Client: Which surface of the target, the gastropod protein FAM72A, does this nanobody cover?

Consultant: Mostly loops, including a cysteine-bearing stretch that meets both CDR and framework residues. Every structure here is a computed model and every outcome a prediction, not a measurement.

Client: Here are the sequences, numbered sequentially rather than by an antibody scheme.

Target: MSKDELHPAFRKKIVYNLDCNACGMTLCRRGMRAFLLSDTKIKLFSTDIPEFGAVEVVPQMFLVEKCACKQQDVACLGCGNVVGYHVALPCRKCLVSCNNGHLWMFESQSVSSIERFDSDDEGFLVWGNLKSVEDDSVFYIEECIR

Starting binder: QVQLQESGGGLVQAGGSLRLSCTTSGRTSNIIHLSWFRQAPGEEREFVGAINLDTDRTYYADSVKGRFTISRDNAKNTFYLQMNSLKTEDTAVYYCAAIARDPYDSGIVHNYWGQGTQVTVSS

Computed backbone of the complex, before any changes:
Amino acid sequence: MSKDELHPAFRKKIVYNLDCNACGMTLCRRGMRAFLLSDTKIKLFSTDIPEFGAVEVVPQMFLVEKCACKQQDVACLGCGNVVGYHVALPCRKCLVSCNNGHLWMFESQSVSSIERFDSDDEGFLVWGNLKSVEDDSVFYIEECIR
Amino acid sequence: QVQLQESGGGLVQAGGSLRLSCTTSGRTSNIIHLSWFRQAPGEEREFVGAINLDTDRTYYADSVKGRFTISRDNAKNTFYLQMNSLKTEDTAVYYCAAIARDPYDSGIVHNYWGQGTQVTVSS
């Protein structure tokens, strides 16, 4: 993941470790506190990449009632419970919104979150300091308008 | 790679107890999560309980809370399911499962299953 593509507003956000509440399986080591775009009172955790092998996308797509996004449930492979969702086909309205660009969501009631510490620093790990997962950069464009 | 072997299954009367063992081998230092599942004939595989190896916290399905206990012996690379107050509906093949971090890419995890051990609870 290229850290250069993250909008500056998100670079100071704390990185969270997310575990399944039902079975304790680590679902993600790159969590960011977020909220539902269609209802900002609903709190979520988002990520650019979950722990593949620990989650499974349920193949049935469904249309989100308050927007035209198509999404799929995400299940924990440690226990089989649905823990969040993946936005498989974001709608035009959501694509043009200014956001962090994450397509993977975990419901706050389904996961336990723990702040990750920065091994190179005495404080919490923040998104601006995340090390690249890939050697080659993948160019991403985050746009607030079309 | 990680290998898992269950043992300790058998026939027991309702109200009785049984302890299942799951011995792990191979790259066991990469294991981050250990769990038990069960499957009765004609049913889907059902989560029973688990332990997160970072936190040592244990988790249980509602159907077994208070009756089943998970423990482990790090020196023996063995993970246990103590089953008390057994009911006929606990009859199933019990599987242990492990999630392990890839030894070369810590962003990848792998799921491993044992072969299963039969538990039969008679009335």

The first mutant combines T55R in CDR2 with I108R in CDR3. Binder Thr55 has no steady contact, and Ile108 only grazes target Phe52. Does the pair help, hurt, or do neither?

Consultant: It helps predicted binding greatly and becomes the incumbent, the design that further changes build on. Arg55 packs against target Asn17 and Ile114 and forms a salt bridge with Asp19, which loses its hydrogen bond to binder Asn52. Arg108 still only grazes Phe52. The charge pairing is a plausible reason, though neither change is tested alone.

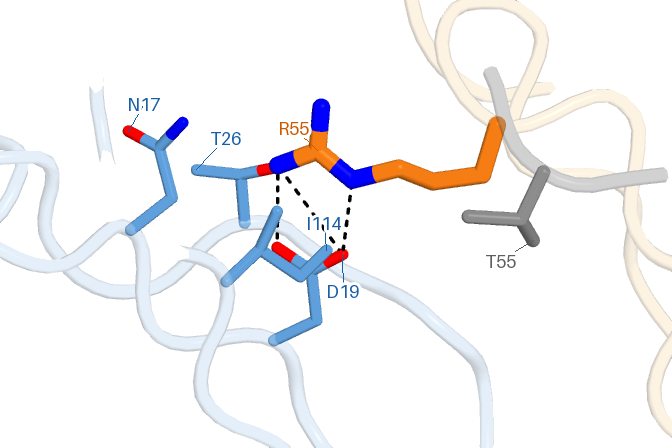
T55R, with the old side chain gray, the new one orange, and target Asn17, Asp19, Thr26 and Ile114 blue. These views use one predicted model apiece and draw its polar contacts as dashes; the text counts only contacts that most of the models share.

Client: CDR3's Arg101 forms a salt bridge with target Glu51 and lies against the like-charged Arg29. What's the verdict on R101Q?

Consultant: Unfavourable, with much weaker predicted binding. Gln101 merely brushes Arg29. Losing the salt bridge probably outweighs any relief from repulsion.

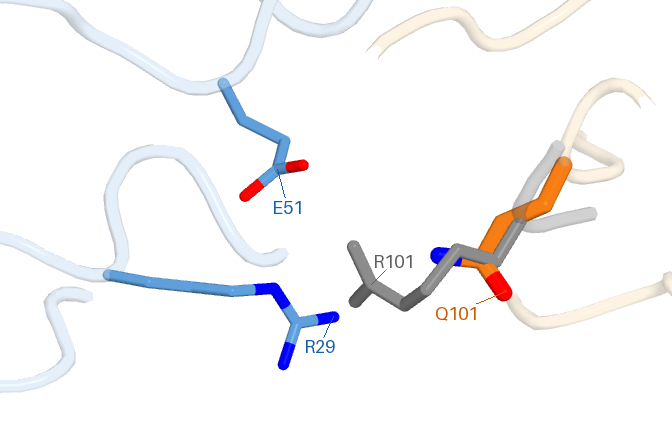
R101Q beside target Arg29 and Glu51.

Client: In CDR3, the backbone of Ser106 hydrogen-bonds to target Arg29. True or false: S106P weakens binding.

Consultant: True, as modelled. Pro106 has no steady contact, and binder Arg101 stops packing against Arg29. Proline's rigid ring may reshape the loop, costing contacts and offering none in return.

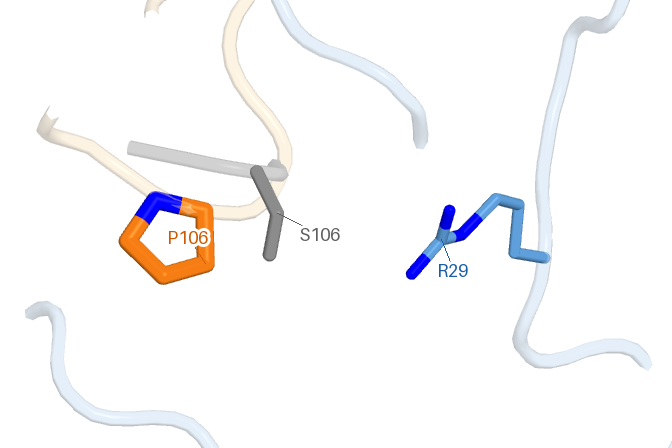
S106P beside target Arg29.

Client: CDR2's Tyr59 rests on target Ala22, Cys23 and Gly24. Which binds more strongly, Y59W or the incumbent?

Consultant: The incumbent, by prediction. Trp59 covers the same residues, while binder Arg101 loses its packing against target Arg29. The local contacts don't explain the decline.

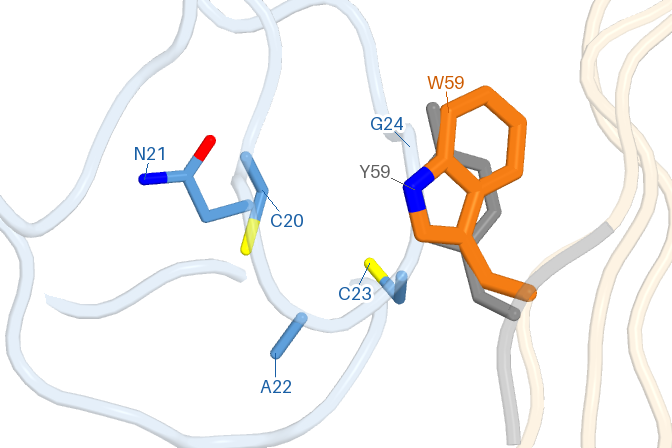
Y59W against the target stretch from Cys20 to Gly24.

Client: Y59I replaces that same tyrosine, together with V109Y. CDR3's Val109 packs against target Gly53 and Ala54 and shares a backbone hydrogen bond with Phe52. How do you rate the pair?

Consultant: It hurts predicted binding badly. The mutant has no reliable pose, so its contacts are unknown. Losing the flat ring at 59 or crowding the site at 109 could be responsible.

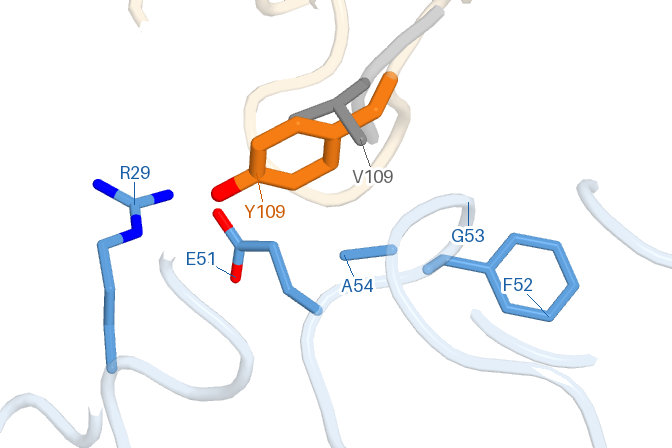
V109Y laid onto the earlier design's pose, near target Phe52, Gly53 and Ala54.

Client: What's the verdict on R101T with G107M? Arg101 pairs with target Glu51, and CDR3's Gly107 bonds backbone to backbone with target Phe52.

Consultant: Unfavourable, with weaker computed binding. Met107 keeps that bond and reaches target Arg30, but Thr101 holds on to nothing. The added packing probably cannot repay the lost salt bridge.

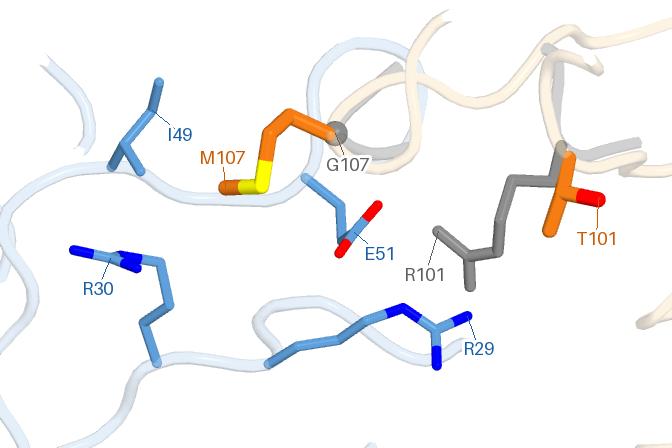
G107M and R101T near target Arg29, Arg30, Ile49 and Glu51.

Client: Binder Arg108 only skims target Phe52. True or false: R108Y makes a weaker binder.

Consultant: True, it is predicted to be weaker. Tyr108 actually packs against Phe52, so the contacts don't account for this. A closer aromatic contact is no guarantee of a gain.

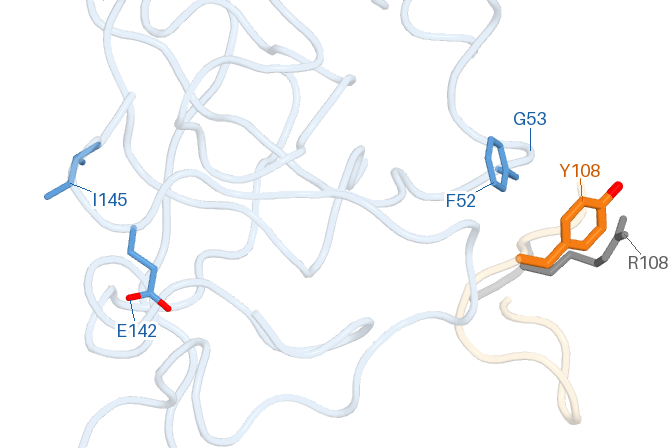
R108Y among target Phe52, Gly53, Glu142 and Ile145.

Client: Rank Y59L with R108N against the incumbent. The tyrosine covers target Ala22 to Gly24, and the arginine brushes Phe52.

Consultant: The incumbent is expected to bind far more strongly. No trustworthy pose emerges for the mutant. Again an aliphatic residue replaces the ring at 59, which is suggestive, but again another change accompanies it.

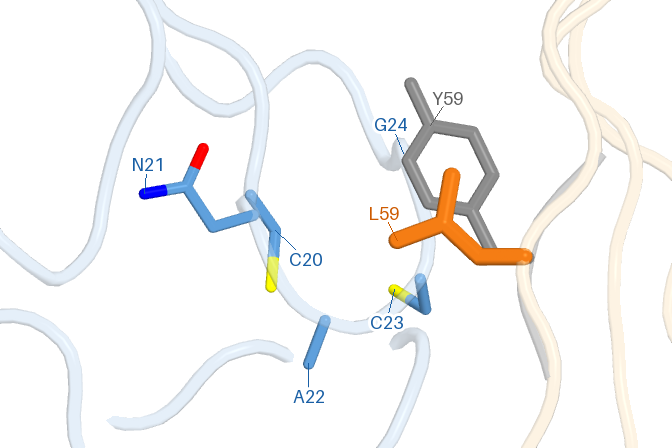
Y59L laid onto the earlier design's pose, beside target Cys20 to Gly24.

Client: Rate R101K, which replaces the arginine touching target Glu51 and Arg29: helps, hurts, or neutral?

Consultant: It hurts modelled binding severely. Lys101 stays near the positive Arg29 but makes no bridge to Glu51. Charge alone seems insufficient, and arginine's reach and broad guanidinium group probably matter.

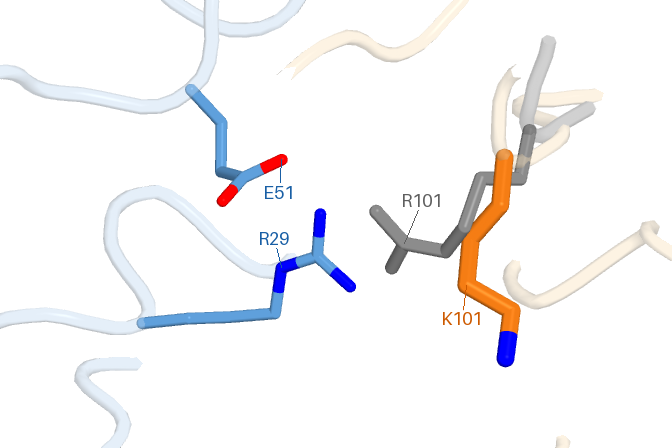
R101K beside target Arg29 and Glu51.

Client: What's the verdict on R101I with S106G? They replace that same arginine and the serine whose backbone bonds to target Arg29.

Consultant: Very unfavourable for predicted binding. Ile101 has no lasting contact, Gly106 just grazes target Arg29 and Asp136, and binder Gly107 loses its bond to Phe52. A missing salt bridge and a floppier loop may both contribute.

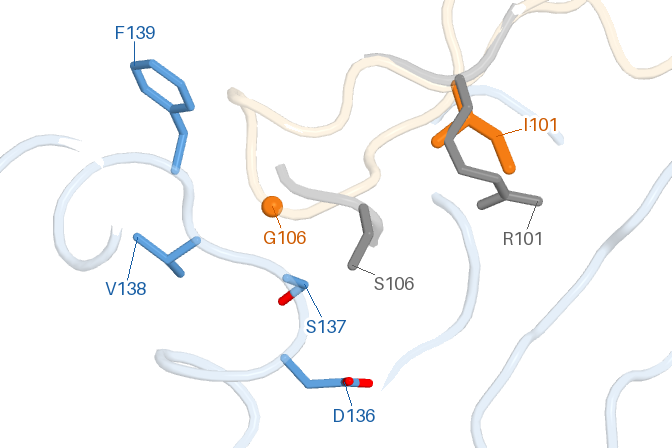
S106G and R101I, with the old binder laid onto the new pose, near target Asp136 to Phe139.

Client: Binder Gly107 has that backbone bond to target Phe52. True or false: G107S weakens binding.

Consultant: False; predicted binding barely shifts, and the incumbent stays. Ser107 keeps the bond, presumably because it needs no particular side chain.

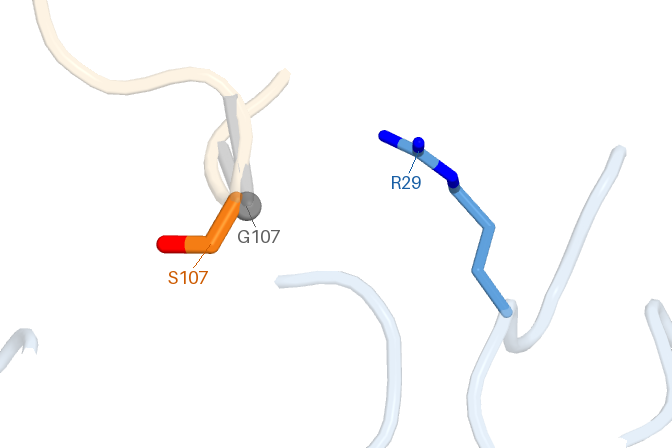
G107S near target Arg29.

Client: Neither Arg57 in CDR2 nor Asn111 in CDR3 steadily touches the target. How does R57K with N111R rank against the incumbent?

Consultant: The mutant is predicted to be stronger and becomes the incumbent. Lys57 still has no steady contact, while Arg111 hydrogen-bonds to the backbone of target Leu77. The longer side chain's reach is a likely reason, although the changes aren't separated.

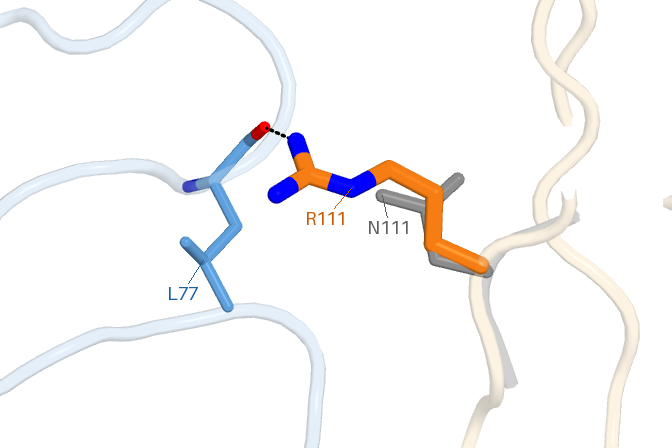
N111R beside target Leu77.

Client: Rate S106N, at the serine whose backbone bonds to target Arg29.

Consultant: It helps computed binding and is carried forward. The pose shifts: Asn106 packs against target Phe52 and Ser137, and binder Val109 gains target Met25. These contacts apparently outweigh the loss of the serine's bond, Arg101's packing against Arg29, and Gly107's bond to Phe52.

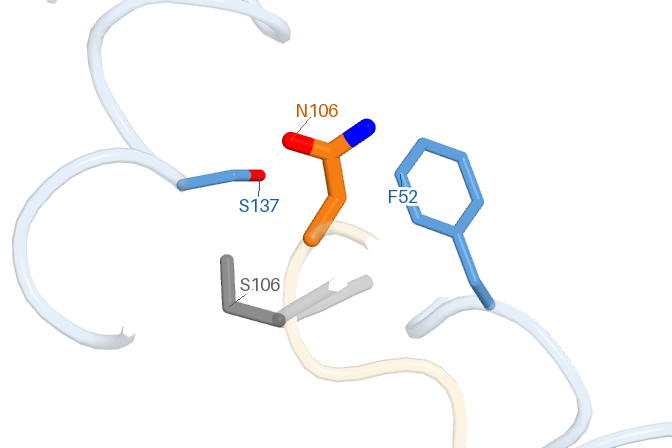
S106N, with the old binder laid onto the new pose, beside target Phe52 and Ser137.

Client: What's the verdict on N106S with R111L? Asn106 sits against target Phe52 and Ser137, and Arg111 both bonds to and packs against Leu77.

Consultant: Unfavourable, with weaker expected binding. Binder Ser106 and Gly107 recover their backbone bonds, but Val109 loses Met25 and Leu111 scarcely reaches Leu77. Undoing the previous gain probably costs something, and leucine's side chain cannot donate a hydrogen bond.

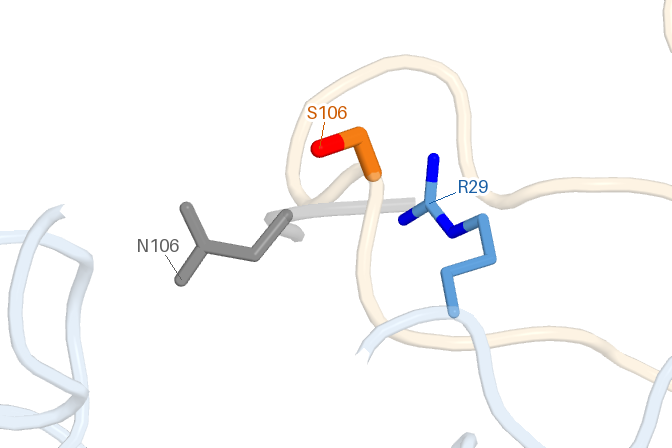
N106S, with the old binder laid onto the new pose, beside target Arg29.

Client: Binder Tyr59 now covers target Asn21 to Gly24, and CDR3's Ile99 touches target Met25 and Leu77. True or false: Y59F with I99V weakens binding.

Consultant: False; modelled binding is about the same, so the incumbent stays. Phe59 gives up only Asn21, and Val99 keeps both partners. The tyrosine's hydroxyl and the isoleucine's extra carbon seem dispensable, at least together.

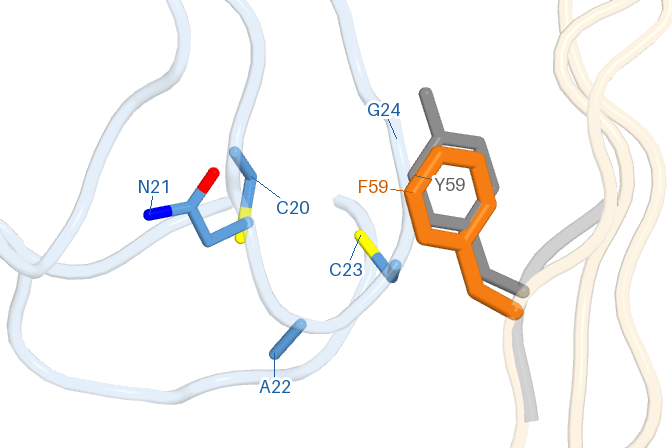
Y59F against target Cys20 to Gly24.

Client: Rank R55Y with D105F against the incumbent. Arg55 pairs with target Asp19 and leans on Ile114, while CDR3's Asp105 grazes target Phe52.

Consultant: The incumbent is predicted to bind far more strongly. Tyr55 keeps Ile114 but loses the salt bridge, and Phe105 meets target Tyr140. Binder Asn52, Tyr59 and Asn106 lose contacts with target Thr26, Asn21 and Phe52, respectively. The lost charge pair is a likely cause, though either change could disturb the loops.

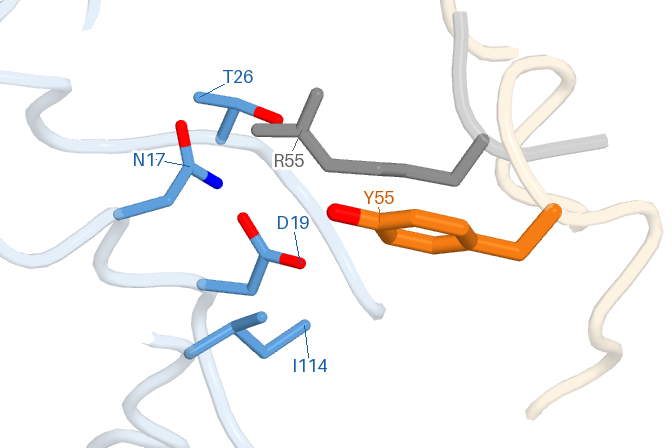
R55Y among target Asn17, Asp19, Thr26 and Ile114.

Client: Binder Arg101 still bridges to target Glu51, and now hydrogen-bonds to and packs against Tyr140. Does R101L help, hurt, or do neither?

Consultant: It hurts predicted binding greatly. Leu101 only brushes target Arg29 and Glu51, and those same contacts of binder Asn52, Tyr59 and Asn106 vanish, though Gly107 regains its bond to Phe52. A shorter, nonpolar side chain apparently cannot serve this polar site.

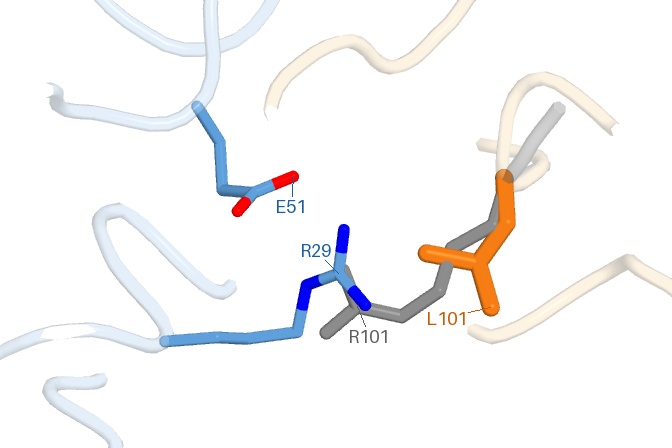
R101L, with the old binder laid onto the new pose, beside target Arg29 and Glu51.

Client: Which design comes out best overall?

Consultant: The one carrying T55R, R57K, S106N, I108R and N111R. Its modelled interface is confident, and it is predicted to bind far better than the start.

Final binder: QVQLQESGGGLVQAGGSLRLSCTTSGRTSNIIHLSWFRQAPGEEREFVGAINLDRDKTYYADSVKGRFTISRDNAKNTFYLQMNSLKTEDTAVYYCAAIARDPYDNGRVHRYWGQGTQVTVSS

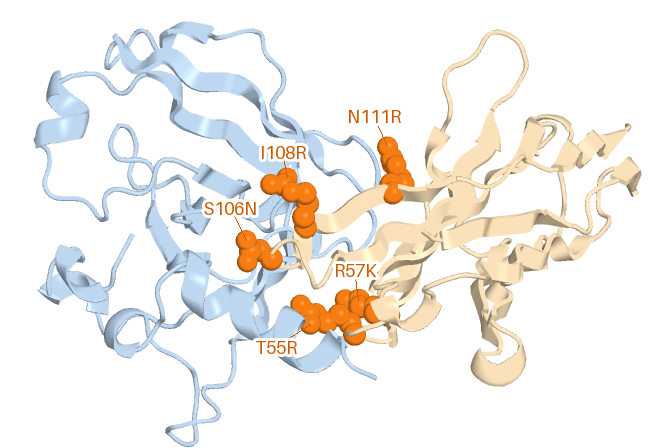
The final complex, with the target pale blue, the binder pale orange, and side chains that differ from the start as orange spheres.

Client: So what does this target want from a binder?

Consultant: The predictions favor arginines facing its acidic residues: binder position 55 at target Asp19 and, most clearly, 101 at Glu51, where even lysine falls short. They favor tyrosine or phenylalanine at 59 over target Ala22 to Gly24, asparagine at 106 against Phe52 and Ser137, and probably arginine at 111 reaching Leu77. Compact hydrophobic side chains at binder 99 and 109 cover target Met25, while the binder's unchanged His33, Phe47 and Asn52 hold the loop around target Cys23.

They disfavor replacing Arg101, and placing proline at 106, tryptophan at 59 or tyrosine at 108. Aliphatic residues at 59 and tyrosine at 55 or 109 also look risky, though that evidence comes only from paired changes.